Mutations in a minibinder against a putative Bacteroidota endonuclease

The target was a putative endonuclease from Bacteroidota.

Target sequence: MACYFYILRSARLDKFYVGHTCEDLEERIRKHLSNHSGFTAKSKDWELVYHEEFSDKGAAYFRERTVKAWKSKKKINDLINSIG

Starting binder sequence: EEEIYSNHPPEEEAEAMGALIATAQNPVEEGRRRLAREMAPILVDILKEVGLKRLMSVLRKEFKSKRQMKRFLRAMRNLSSPELAKYFQALLNQ

Backbone model:
Amino acid sequence: MACYFYILRSARLDKFYVGHTCEDLEERIRKHLSNHSGFTAKSKDWELVYHEEFSDKGAAYFRERTVKAWKSKKKINDLINSIG
Amino acid sequence: EEEIYSNHPPEEEAEAMGALIATAQNPVEEGRRRLAREMAPILVDILKEVGLKRLMSVLRKEFKSKRQMKRFLRAMRNLSSPELAKYFQALLNQ
């Protein structure tokens, strides 16, 4: 079973959203873009900018909470740009 | 204002918390102390968000016995700074 930690960015809002899912990642993002409520409903330009695969839900959630706790756009940007 | 957001329905949050706690119950010996130190502040952040009652409900579901649950909470308290330890003590007092 594949689970994911992921980061979305809205350039319009200049904000990040972090989450996790054990469903198909593209389907999860499509749900965010179709929602009429919640934080991601505030814009239609959310894009997937980063993801990591995990073998279990607990690890993906731990990563989500860890990155959220950084409270730092700089650290998130550093993480995104570390792919290579 | 916050720059980084997340949100989960309460039911999904409870499932994720349970999965997180279950991960901590399957330690690699070398990583056990490091994992516990990294997890302690995260569990306290979760406690502050969902409240004592909700987190206790998840904890009771994840452990086979109260004894095992209390052993976990004491370990987290003992590995934590005094500031964080008080939150684990509050859970133990439930």

All structures and effects were computed rather than measured, by modelling each complex and comparing the predicted interfaces.

In trial 1, the Y5M+H8Y+A16L+L20E variant was predicted to engage the target far less strongly than the starting design, which remained the incumbent. Binder loop residues Y5 and H8 had respectively packed against target F39 and hydrogen-bonded to target E64. In the binder's first helix, A16 and L20 had covered target Y61, with L20 also reaching target F62. A charged glutamate probably suited this aromatic patch poorly, but the variant could not be placed reliably, and no single mutation could be blamed.

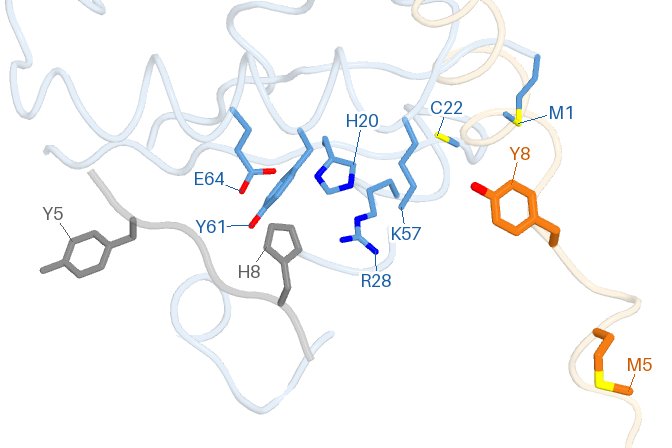
Y5M and H8Y overlaid on the starting pose near target H20, Y61 and E64, with old side chains gray, new ones orange and target residues blue. These views use one predicted model apiece and draw its polar contacts as dashes; the discussion ignores those that don't recur across predictions.

Following S6N+N7R+I42L in trial 2, the modelled complex was much less stable and had no dependable geometry. In the incumbent's loop, S6 had hydrogen-bonded to target K68 and N7 to target Y17, while I42 in its second helix lay against target F62 and R65. Larger side chains may have fitted badly where the loop ran close to the target strand.

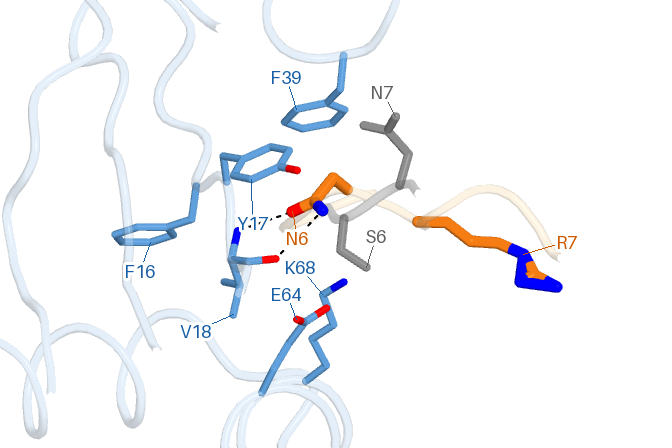
S6N and N7R beside target Y17, V18, F39 and K68.

Predicted binding after Y5R+L20F+E38D+E49Q, in trial 3, fell sharply. The mutations replaced the binder's ring on target F39 with a charge, enlarged its leucine on target Y61 and F62, and neutralized the glutamate that formed salt bridges with target R65 and K68. Binder E38 had only grazed target F62. Without a credible model of the variant, these effects could not be separated.

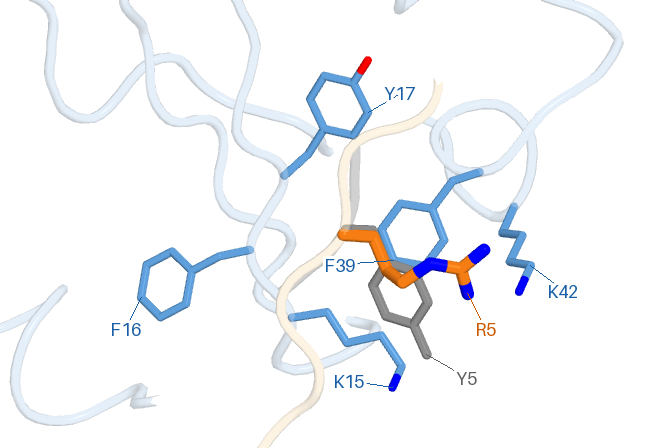
Y5R among target F16, Y17, F39 and K42.

With Y5P+N7D+A22G+I46T in trial 4, the binder was predicted to hold the target far more firmly, and it became the incumbent. Binder P5 lost the backbone hydrogen bond to target F16, as expected of a residue without an amide hydrogen, but kept the one to V18 and nestled against F16, Y17 and F39. Binder D7 retained a hydrogen bond to target Y17 and added one to the F39 backbone. Binder position 46 left target Y61, its new threonine packing and hydrogen-bonding with target T66, while binder G22 made no lasting contact. The binder also shifted: its E2 and E3 lost backbone bonds to target K15 and F16, while its I4 and S6 gained hydrogen bonds to target K68 and E64, respectively. Proline may have stiffened the loop in a favorable shape, although the gain belonged to the four mutations together.

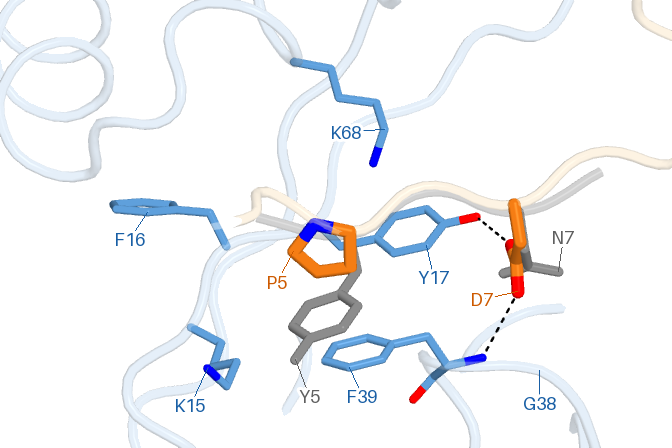
Y5P and N7D with target F16, Y17, G38 and F39.

The P5V+L20N+E38N+L43M variant of trial 5 was computed to engage the target much less strongly than the new incumbent. In that incumbent's pose, L20 lay on target G58, L43 lay on target F62, and E38 hydrogen-bonded to target S55 and the backbone of S55 and D56. The variant's placement was uncertain, but losing the proline ring or the glutamate's reach could have contributed.

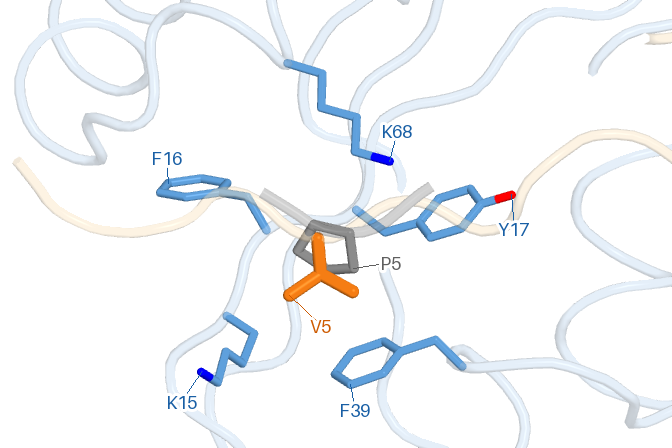
P5V next to target F16, Y17 and F39.

Following D45F+V50K+L52M in trial 6, the complex was predicted to be far less stable. Binder D45 had formed a salt bridge with target R63, binder V50 had rested on target W70, and binder L52 had no persistent partner. Removing an ion pair and charging a nonpolar contact were plausible costs in this pose, though no trustworthy structure emerged to show it.

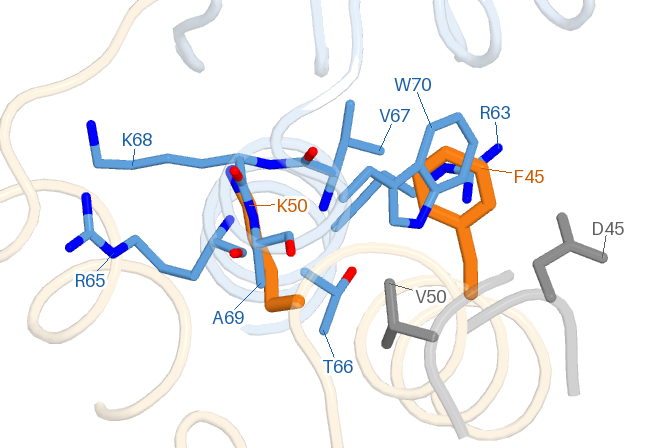
D45F and V50K overlaid on the incumbent pose near target R63, R65 and W70.

Modelled binding after P5I+S6N+E38G+L59K, in trial 7, was greatly reduced, and the binder found no clear position. Its proline was removed along with the neighboring serine, which had hydrogen-bonded to target E64 and R65. Glycine deleted the side chain that met target S55 and D56, and lysine put a charge where L59, in the binder's third helix, had touched target F62. Any of these might have mattered.

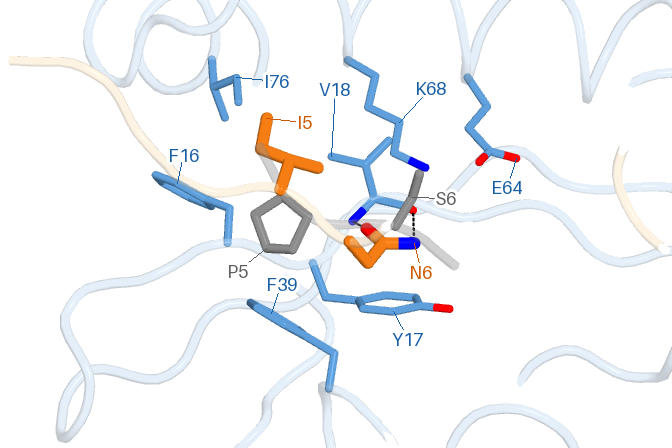
S6N and P5I near target Y17, V18, F39 and E64.

With E1R+E2M+I4N+L55E in trial 8, the binder was expected to hold the target much less firmly. Its first two residues had lain along target K71 and K73, and its I4 had sat among target V18, K68, K71 and I76, whereas its L55 only brushed target T66. Polar asparagine seemed a poor substitute for isoleucine in that largely aliphatic site, but the new contacts could not be resolved.

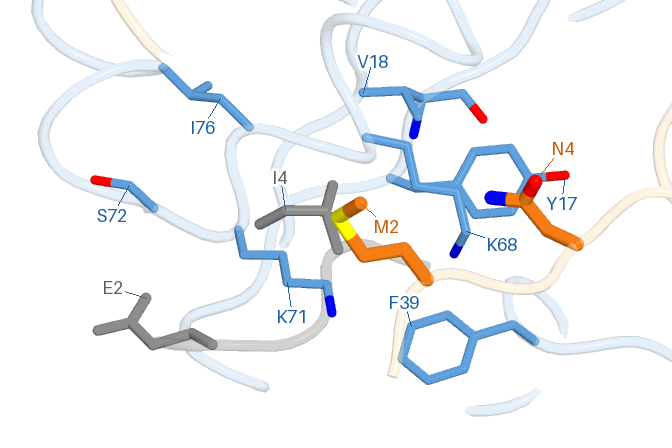
I4N and E2M overlaid on the incumbent pose beside target V18, K68, K71 and I76.

In trial 9, the D7N+D45L+T46L variant was predicted to engage the target far more weakly than the incumbent and gave no reliable arrangement. Leucines could supply neither the salt bridge from binder D45 to target R63 nor the hydrogen bond from binder T46 to target T66. Asparagine at binder position 7 had already bonded to target Y17 in the starting design, so that reversion alone was not an obvious explanation.

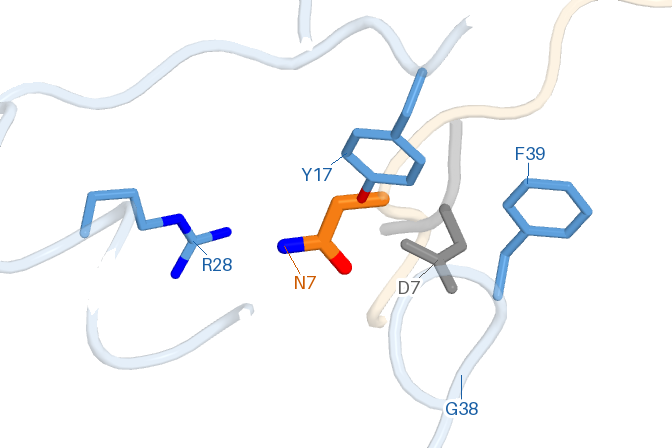
D7N with target Y17, R28, G38 and F39.

Following H8Y+T23N+I42M+T46R in trial 10, the computed complex was much less stable and poorly defined. Binder H8, T23 and T46 had hydrogen-bonded to target E64, D56 and T66, respectively, and binder I42 had been enclosed by target F54, A59, F62, R63 and T66. Every replacement was longer than the original, so crowding was one possible cause.

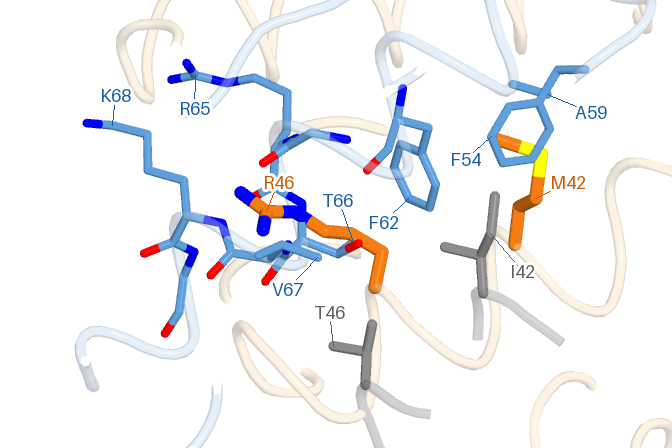
I42M and T46R overlaid on the incumbent pose against target F54, F62, R65 and T66.

Predicted binding after P5E+S6Y+I42L+L55H, in trial 11, dropped steeply. The mutations placed an acid where binder P5 had met target F16, Y17 and F39, and a bulky ring where binder S6 had fitted against target V18. They also altered a close contact with target T66 at binder position 42 and a marginal one at 55. The loop changes looked chemically harsher, but the model was too uncertain to confirm their role.

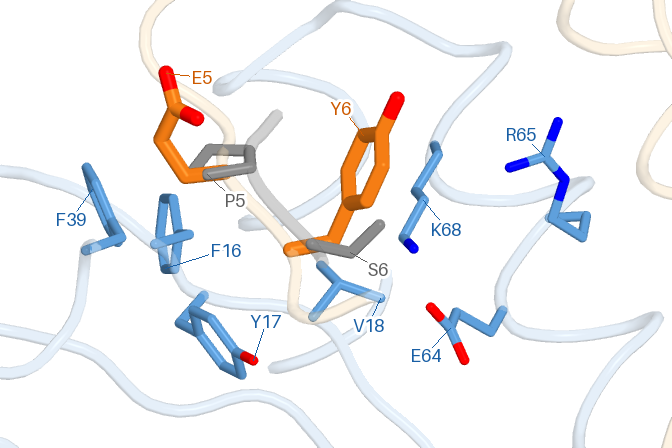
P5E and S6Y among target F16, Y17, V18, F39 and E64.

With E2F+R34K+I42V in trial 12, the binder held the target far less firmly in the prediction and adopted no convincing pose. Its E2 had hydrogen-bonded to the backbone of target K71 and K73, and its R34 had leaned on target S55. Valine trimmed a carbon from the well-enclosed binder I42. Two of the mutations were conservative, and the old contacts did not clearly explain so large a loss.

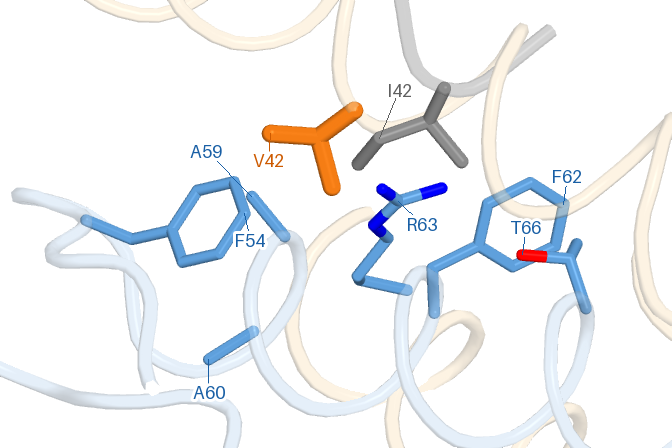
I42V overlaid on the incumbent pose near target F54, A59, F62, R63 and T66.

The E3Y+A19V+E38D+E49G variant of trial 13 was modelled as engaging the target much less strongly than the incumbent, with no settled orientation. Binder E3 and A19 had made only glancing contacts. Aspartate at binder position 38 may have been too short to reach target S55 and D56, while glycine at 49 removed a side chain lying against target W70 and K75 and may have loosened the binder's helix.

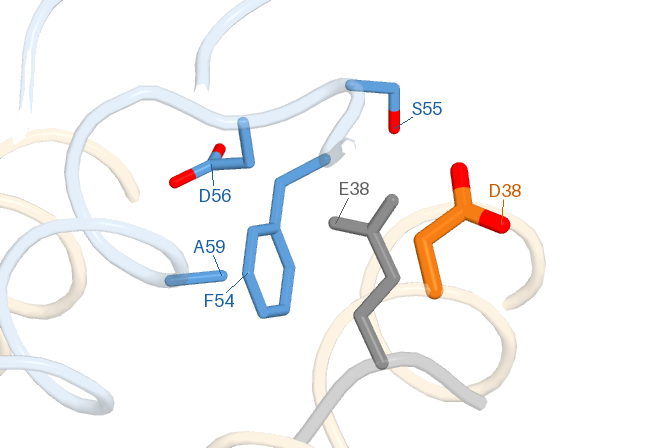
E38D overlaid on the incumbent pose beside target F54, S55 and D56.

Following P27A+E49D+E62Q in trial 14, the predicted complex was more stable, and all three mutations were carried forward. The pose shifted, and binder position 49 exchanged its contacts with target W70 and K75 for a salt bridge to target R65. Binder E62 had contacted target Y61 and paired with R65, whereas neither Q62 nor A27 of the binder had a steady partner. Elsewhere, binder E12 gained a salt bridge to target R28, and binder A19 and L20 settled on target K57 and Y61, respectively. Binder E1 left target K71, and binder S6 lost its bonds to target E64 and R65. The benefit may have come from this broader reseating as much as from any one side chain.

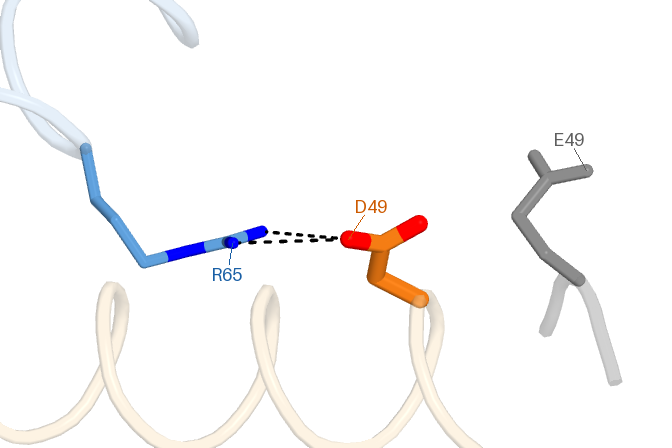
E49D and target R65, with the previous binder overlaid on the new pose.

Computed binding after I42V+D45F+V50K, in trial 15, was essentially unchanged, and the incumbent was kept. Binder V42 preserved the packing against target F62, R65 and T66. Binder F45 traded a salt bridge with target R65 for packing against R65, K68 and A69, while binder K50 brought a like charge near R65. Binder E3 also gained a salt bridge to target K68, and binder M17 a contact with target Y61, so gains and losses may have cancelled. All three mutations had appeared in heavily penalized variants in trials 6 and 12, suggesting that those results depended on the pose or on the accompanying mutations.

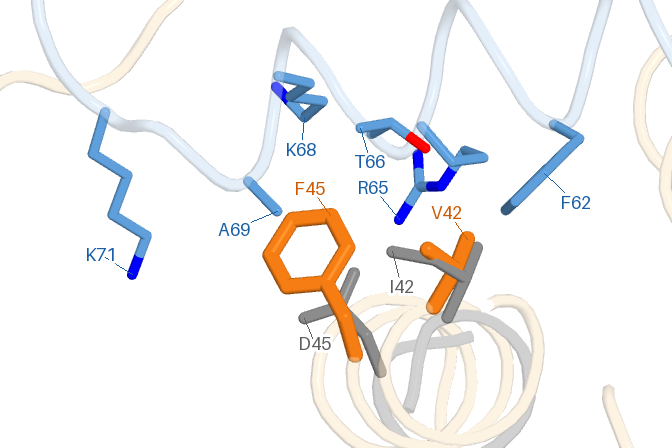
I42V and D45F against target F62, R65, T66, K68 and A69.

With A16D+L20V+T23W+M39Y in trial 16, the binder was predicted to hold the target far less firmly and could not be positioned with confidence. Its A16, L20 and M39 had together covered target Y61 and F62, and its T23 had hydrogen-bonded to target D56 while resting on G58. An acid against the aromatic patch, a shorter residue at position 20 and two large rings probably spoiled this close fit.

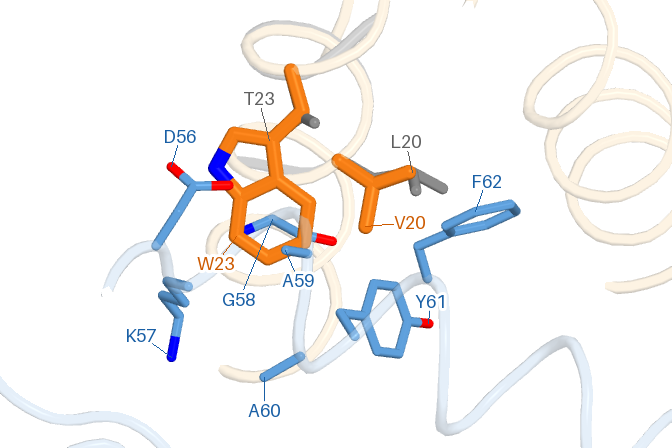
T23W and L20V overlaid on the incumbent pose near target D56, G58, Y61 and F62.

In trial 17, the D7Y+A16I+D45Q+T46E variant was predicted to engage the target less strongly than the incumbent. Binder Y7 kept the backbone bond to target Y17 but lost the aspartate's bonds to Y17 and the F39 backbone, and binder Q45 gave up the salt bridge to target R65. Binder I16 reached target H20 as well as Y61, and binder E46 paired with target R65 and hydrogen-bonded to Y61. These additions apparently did not offset the losses, which included the salt bridge from binder E12 to target R28.

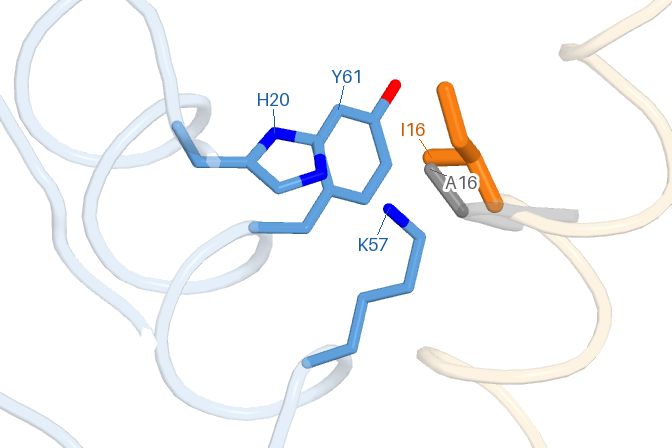
A16I beside target H20, K57 and Y61.

The best design overall was that of trial 14, which carried Y5P+N7D+A22G+P27A+I46T+E49D+E62Q and was predicted to bind far better than the starting design.

Final binder sequence: EEEIPSDHPPEEEAEAMGALIGTAQNAVEEGRRRLAREMAPILVDTLKDVGLKRLMSVLRKQFKSKRQMKRFLRAMRNLSSPELAKYFQALLNQ

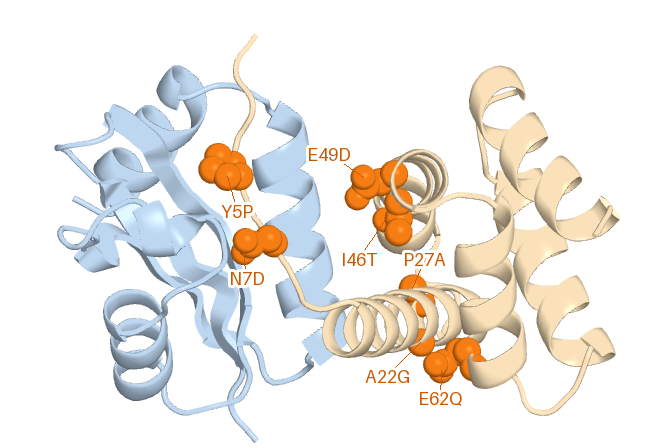
The whole final complex, with the target pale blue, the binder pale orange and side chains that differ from the start as orange spheres.

The predictions favored a binder whose N-terminal loop followed the target's F16–V18 strand closely. That loop had a hydrophobic I4 against target V18 and I76, a proline at position 5 against target F16, Y17 and F39, and compact hydrogen-bonding residues at 6, 7 and 8 for target K68, Y17 and E64, respectively. On the binder's helices, nonpolar A16, L20, M39 and I42 covered target Y61 and F62, with valine apparently tolerated at 42 in the final pose. Polar contacts bordered this patch: binder E12 met target R28, binder T23 met target D56, and binder D45, T46 and D49 surrounded target R65, although the acid at 45 was replaceable in one combination. The predictions disfavored variants that enlarged binder positions 6 to 8 or 23, or put charged or polar side chains at 4, 5, 16 or 20. Because every trial combined mutations, these preferences were inferred from combinations and were not established for single residues.